Designing a small binder for a Trifolium esterase/lipase

An arginine stands on one helix of the target, a GDSL esterase/lipase from Trifolium, bringing positive charge to the edge of a hydrophobic patch. That helix, a second helix and a nearby strand form the site for a 64-residue minibinder. All structures and binding changes here are computed, and none is measured.

Target sequence: MPLRLYDNGGRKFEIAGVGLLGCCPVFRLKNKTECVVEVNYWSVQYNKGLQSMLKEWQSENEGIIYSYFDTYSAMSSLIQSPASYGFTEVKGACCGLGELNARAPCLPVSNLCPNRQDHVFWDQFHPTEAASRIFVDKIFDGSSTYTSPINMRQLVAA

Starting binder: DPVIIINPFPFLDLFIEKFLDAGLGIEQIVEIIVKSDPNKKNQEEIKKRAREYVEKAVKAYYAQ

Modelled complex:
């Protein structure tokens, strides 16, 4: 995929890593409402490989500039300090059914939480719009904690 | 060179707001969206739909 984009003239790339997947509501159902450590370990290993591949890709192909977003760290921040972002619910979904509101996807018959603005997760594994706005802020203007080697504002201007 | 966003589409409206804040014009934003779309067929259709979407988002952005 990245090689085809380069051959077709692409030079500036925004790439996000995988998130803190084991903490999604659908995975918490399998672990007594707690994050699944093994899934998060896989997410970390995948992201390490992706970052190595991006560095190698840049070194091998003239003119590539990229911004990598550390989705894993960003999601971890929301879940570890929810009140700082206005969240009170970090485990359950806003739209679903059953335990954690995550036994079913968001369907017309699903239960809708009263306040989507205080939920990190919309459904079994997707973030809410509120969480997504925070991610986009970090993608665009984030420090080296969340973006490397540059953020998206810098990438656009490069 | 436009930015190509890998896997853009849960965040598209939110990115448009950031691009406008960064001073990009409608045509620059449309080009980013078109270049980021994984479907490379029907480029004229994709560009037309992208422009309509961006223009609607721009109107909403300045209406607040």
């Amino acid at each position: 995929m990245p090689l085809r984009l380069y051959d077709n003239g692409g030079r500036k790339f925004e790439i996000a890593g995988v998130g803190l997947l084991g903490c999604c509501p659908v995975f918490r159902l399998k672990n007594k409402t707690e994050c699944v450590v093994e899934v998060n370990y896989w997410s970390v290993q995948y992201n390490k490989g992706l970052q190595s591949m991006l560095k190698e890709w840049q070194s091998e192909n003239e003119g590539i500039i990229y911004s990598y977003f550390d989705t894993y760290s960003a999601m971890s921040s929301l879940i570890q300090s929810p009140a700082s972002y206005g969240f009170t619910e970090v485990k359950g979904a806003c739209c679903g059914l059953g335990e954690l509101n995550a036994r079913a996807p968001c369907l017309p018959v699903s239960n809708l939480c009263p306040n989507r603005q205080d939920h990190v997760f919309w459904d079994q594994f997707h973030p809410t719009e509120a969480a997504s706005r925070i991610f986009v802020d970090k993608i665009f203007d984030g420090s080296s904690t969340y973006t490397s080697p540059i953020n998206m504002r810098q990438l656009v201007a490069a | 060179d436009p930015v190509i966003i890998i896997n853009p589409f849960p965040f598209l409206d939110l990115f448009i707001e950031k691009f406008l804040d960064a001073g990009l014009g409608i045509e620059q934003i449309v080009e980013i969206i078109v270049k980021s779309d994984p479907n490379k067929k029907n480029q004229e259709e994709i560009k037309k739909r992208a422009r309509e979407y961006v223009e609607k988002a721009v109107k909403a952005y300045y209406a607040q």

In the starting model, the binder's Ile4 and Ile6 form backbone hydrogen bonds with the target's strand. The binder's first helix lays Phe11, Leu14, Phe15 and Phe19 across the patch, while its Glu17 and Lys18 form salt bridges with the target's Arg133 and Asp137, respectively. Every replacement is in the binder, and each mutant is built on and compared with the working design, the best so far.

A mutant with Val3 to Ile, Phe15 to Ala, Glu17 to Gln and Phe19 to Met binds about as well as the start: true or false? False; it is predicted to bind far worse, and no reliable pose emerges. Losing both rings from the target's Met152, along with the charge facing its Arg133, may be too much, though no single replacement can be blamed.

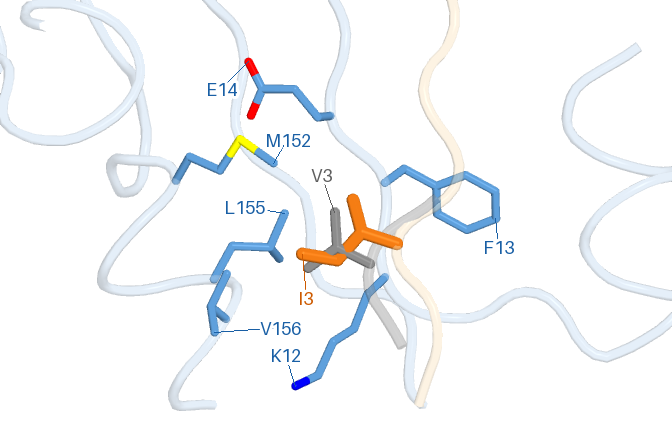
Val3 to Ile near the target's Lys12, Leu155 and Val156, with the old side chain gray, the new one orange and target residues blue. The close-ups each come from a single predicted structure, whose polar contacts are dashed; some don't hold up in repeat predictions, and the text doesn't count them.

Do Phe11 to Leu and Phe19 to Leu together hurt or help? They hurt predicted binding. Leu11 no longer reaches the target's Phe135 and Ile139, and Leu19 keeps the target's Phe140 but loses Met152 and Val156. Leucine is hydrophobic too, but seems too small to cover the same ground.

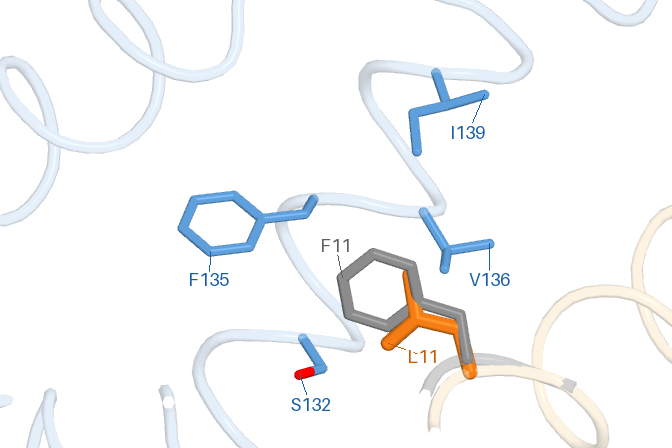
Phe11 to Leu beside the target's Ser132, Phe135, Val136 and Ile139.

If Ala22 to Leu is made, does binding suffer? Yes, in the model it does. Alanine only grazes the target's Phe140 and Arg153, whereas leucine rests against both and against Val156. The binder's Phe19 loses its own contact with that valine, so the added bulk may crowd a useful neighbor.

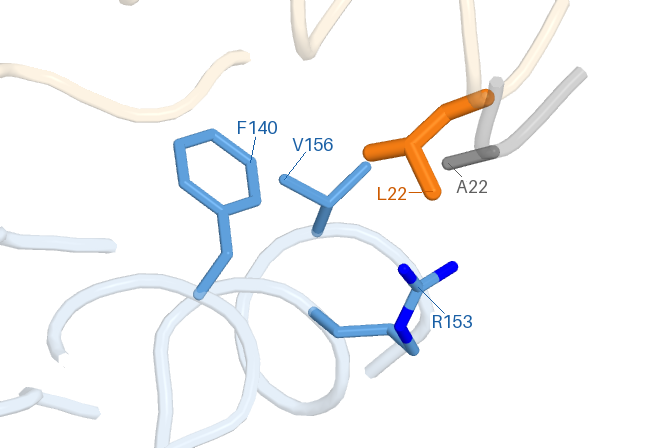
Ala22 to Leu with the target's Phe140, Arg153 and Val156.

What do Ile4 to Glu and Leu14 to Asn do to binding? They weaken it, by prediction. Glu4 keeps the strand's backbone bonds, and helical Asn14 gains a hydrogen bond to the target's Arg133 while leaving Ser132. The new bond may not repay the hydrophobic surface given up at the two positions.

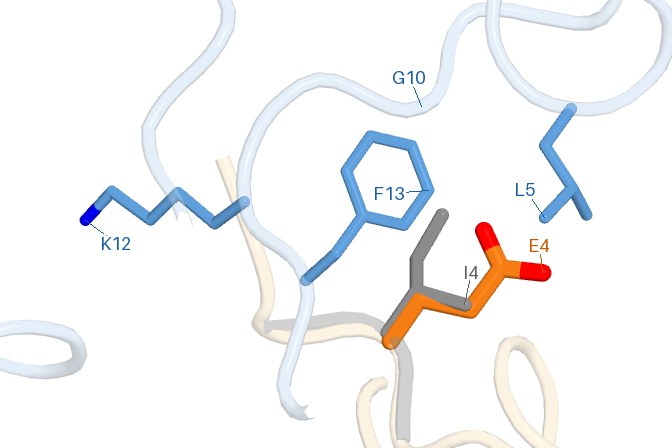
Ile4 to Glu near the target's Leu5, Lys12 and Phe13.

Do Phe9 to Arg, Pro10 to Glu, Leu14 to Tyr and Ala22 to Val weaken the interaction? No, the modelled interaction tightens, and this mutant becomes the working design. Tyr14 keeps leucine's contacts and extends to the target's Glu129. Arg9 and Glu10, early in the helix, now brush the target's His126 and Pro127, while Val22 stays in light contact. The binder's Phe11 trades the target's Ile139 for Pro127. The broader ring at 14 may help, but all four share the credit.

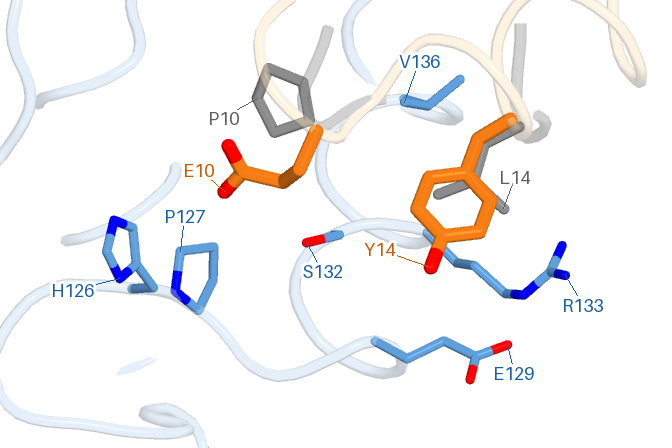
Leu14 to Tyr and Pro10 to Glu, with the target's His126, Pro127, Glu129 and Arg133.

Does Glu17 to Leu make the binder less effective? Yes, much less, according to the prediction. The salt bridge to the target's Arg133 disappears, and leucine finds no lasting partner. New contacts with the target's Phe140 and Arg153 form elsewhere, but apparently cannot make up for the charge pair.

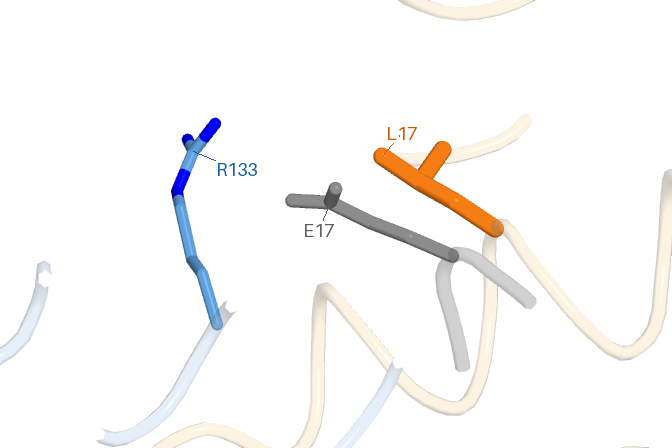
Glu17 to Leu opposite the target's Arg133.

Is it true that Asp1 to Tyr, Ile4 to Phe, Ile5 to Tyr and Arg9 to Asp leave binding about equal? It is false; predicted binding is far worse, with no trustworthy pose. Residues 1, 4 and 5 normally lie along the target's Arg11 to Glu14 stretch. Three new rings might disrupt that pairing, though the charge reversal at 9 could also contribute.

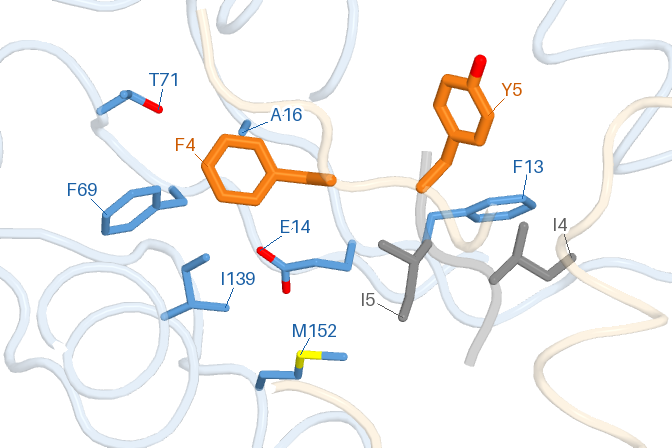
Ile4 to Phe and Ile5 to Tyr, with the mutant laid onto the earlier pose near the target's Phe13, Glu14 and Met152.

Does Glu10 to Lys hurt or help? It hurts predicted binding greatly. The light touch on the target's His126 and Pro127 vanishes, and the binder's Phe11 also leaves Pro127. Such small changes hardly explain the drop. Perhaps a positive charge beside the binder's Arg9 unsettles the start of the helix.

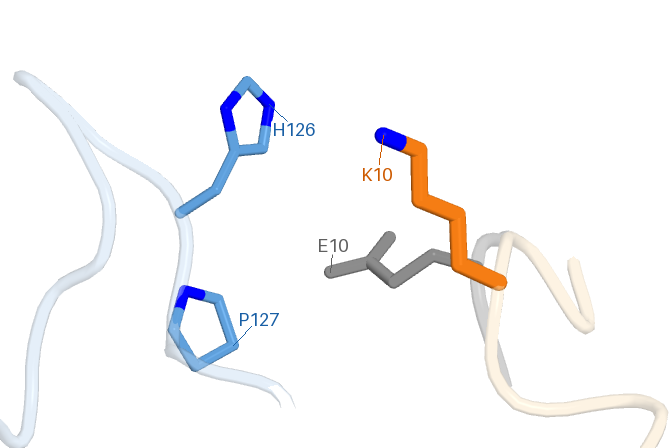
Glu10 to Lys near the target's His126 and Pro127.

With Asn7 to His, Glu10 to Pro, Tyr14 to Phe and Val22 to Ala, does binding suffer? No, it is expected to hold about steady, and the working design stays. His7 gains contact with the target's strand from Glu14 to Ala16, while Pro10 and Ala22 give up light contacts. Phe14 meets the same target residues as tyrosine. Gains may offset losses, but neither the hydroxyl at 14 nor the acid at 10 looks indispensable.

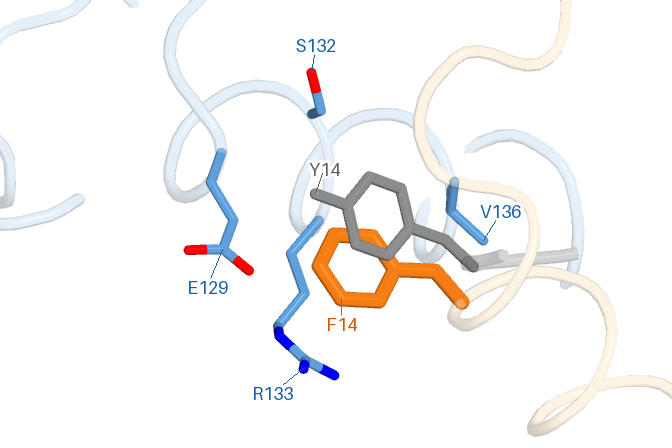
Tyr14 to Phe against the target's Glu129, Ser132, Arg133 and Val136.

What does Leu24 to Ile do? It weakens modelled binding. This loop residue keeps the target's Val156 and adds Phe140, but the binder's Phe11, Lys18 and Phe19 each lose contact with part of the site. Branching nearer the backbone may nudge the helix out of its fit.

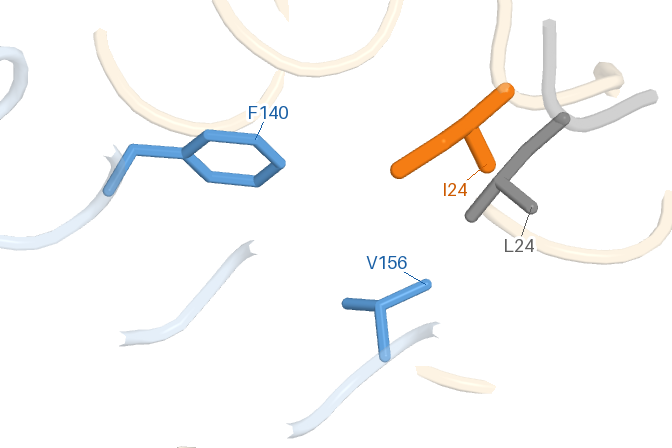
Leu24 to Ile beside the target's Phe140 and Val156.

Do Tyr14 to Asn, Phe15 to Trp, Lys18 to Tyr and Lys40 to Gln weaken the interaction? Yes, severely in the prediction, which settles on no dependable pose. Residues 14, 15 and 18 normally surround the target's Val136, while Lys40 only skims its Leu5. Reshaping that cluster and removing the charge facing the target's Asp137 is a plausible cause.

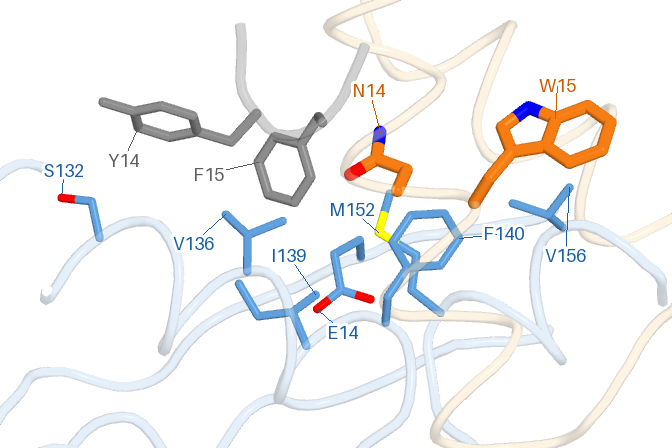
Phe15 to Trp and Tyr14 to Asn, with the mutant laid onto the earlier pose near the target's Val136, Ile139 and Met152.

Does Glu17 to Asp leave the binder less effective? Yes, it is computed to be far less effective. The negative charge remains, yet the salt bridge to the target's Arg133 is lost, as it is with leucine. Aspartate is one carbon shorter, which suggests that reach matters as well as charge.

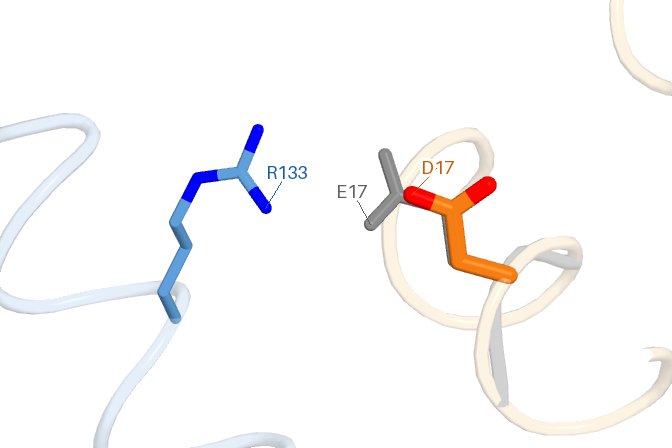
Glu17 to Asp opposite the target's Arg133.

Ile4 to Tyr, Arg9 to Gln, Phe15 to Leu and Lys18 to Ser give about equal binding: true or false? False; the mutant is predicted to be far worse, and its pose is uncertain. Leucine offers less surface to the target's Val136, Ile139 and Met152, and serine cannot form a salt bridge with its Asp137. Either could matter, as could the ring in the strand.

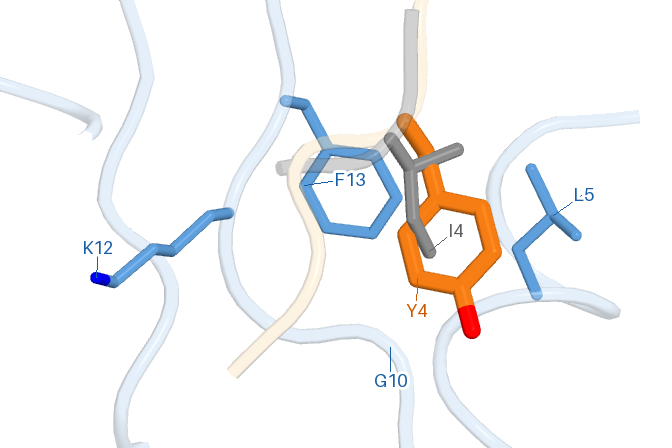
Ile4 to Tyr near the target's Leu5, Lys12 and Phe13.

Does Pro8 to Leu hurt or help? It helps predicted binding and joins the working design. Proline, in the loop between strand and helix, has no regular partner, whereas leucine reaches the target's Ala16 and Ile139. Covering that hydrophobic surface seems to outweigh small losses at the binder's Asp1 and Ile5.

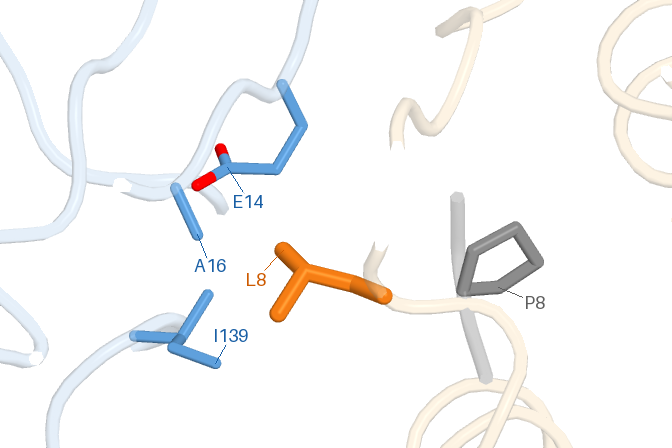
Pro8 to Leu with the target's Glu14, Ala16 and Ile139.

If Asn7 to Gly and Ile33 to Val are made, does binding suffer? No, it is expected to improve, and both enter the working design. Neither position holds onto the target before or after, and the binder's Leu8 loses the target's Ile139, so contacts do not explain the gain. Glycine might ease the loop's turn, or valine might suit the binder's second helix.

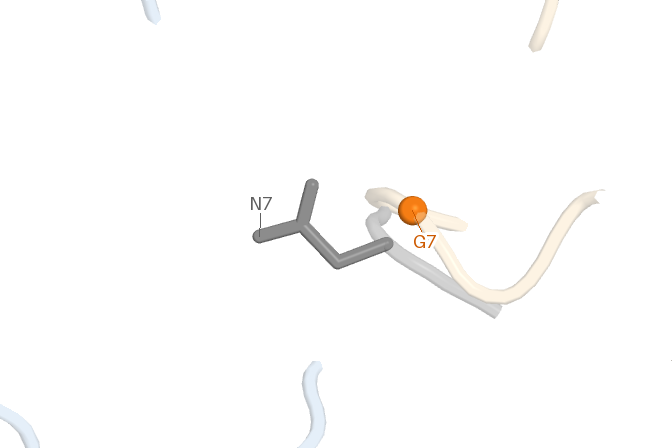
Asn7 to Gly, with no target residue close enough to draw.

What does Val3 to Gln do to binding? It weakens predicted binding greatly, and the pose shifts. Valine nestles against the target's Lys12, Leu155 and Val156, while glutamine forms backbone bonds with its Arg11 and Lys12. The binder's Ile4 loses its own backbone bond to that lysine. Without a small hydrophobic anchor, the strand appears to slip out of register.

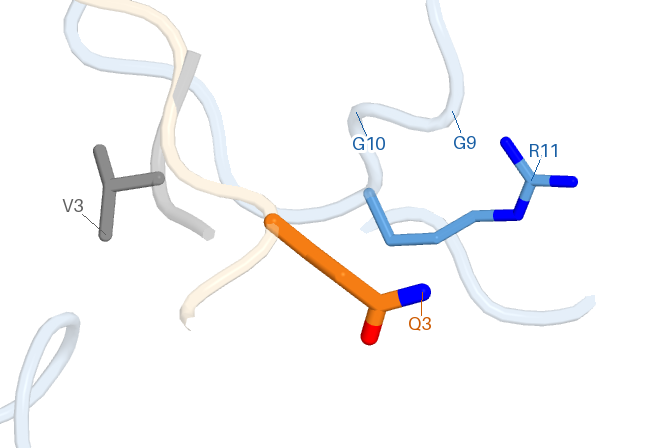
Val3 to Gln near the target's Gly9, Gly10 and Arg11, with the old binder laid onto the new pose.

The best design overall carries Gly7, Leu8, Arg9, Glu10, Tyr14, Val22 and Val33. It is predicted to bind far better than the start, with a confidently modelled interface.

Final binder: DPVIIIGLREFLDYFIEKFLDVGLGIEQIVEIVVKSDPNKKNQEEIKKRAREYVEKAVKAYYAQ

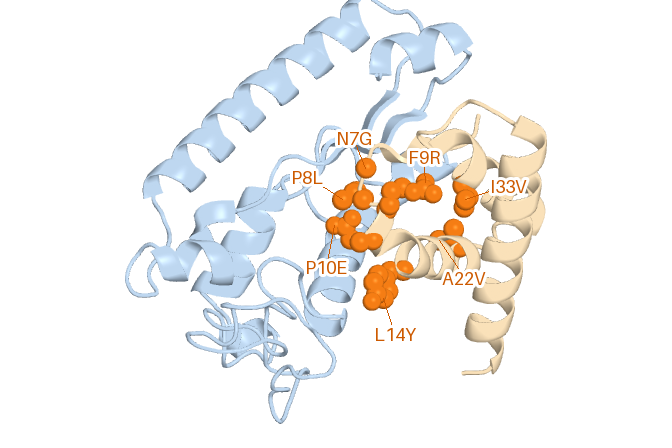
The whole final complex, with the target pale blue, the binder pale orange and side chains that differ from the start as orange spheres.

The predictions favor a binder whose strand pairs with the target's Lys12 and Glu14 through positions 4 and 6, anchored by valine at 3 and followed by leucine at 8. On the helix, they favor phenylalanines at 11, 15 and 19 over the hydrophobic patch, an aromatic ring at 14 and lysine at 18 facing the target's Asp137, although these rest on combined replacements. Single replacements support glutamate at 17, long enough to reach the target's Arg133, and leucine at 24. They argue against glutamine at 3, lysine at 10, leucine or aspartate at 17, leucine at 22 and isoleucine at 24. Extra contact seems worthwhile only when it leaves the main anchors in place.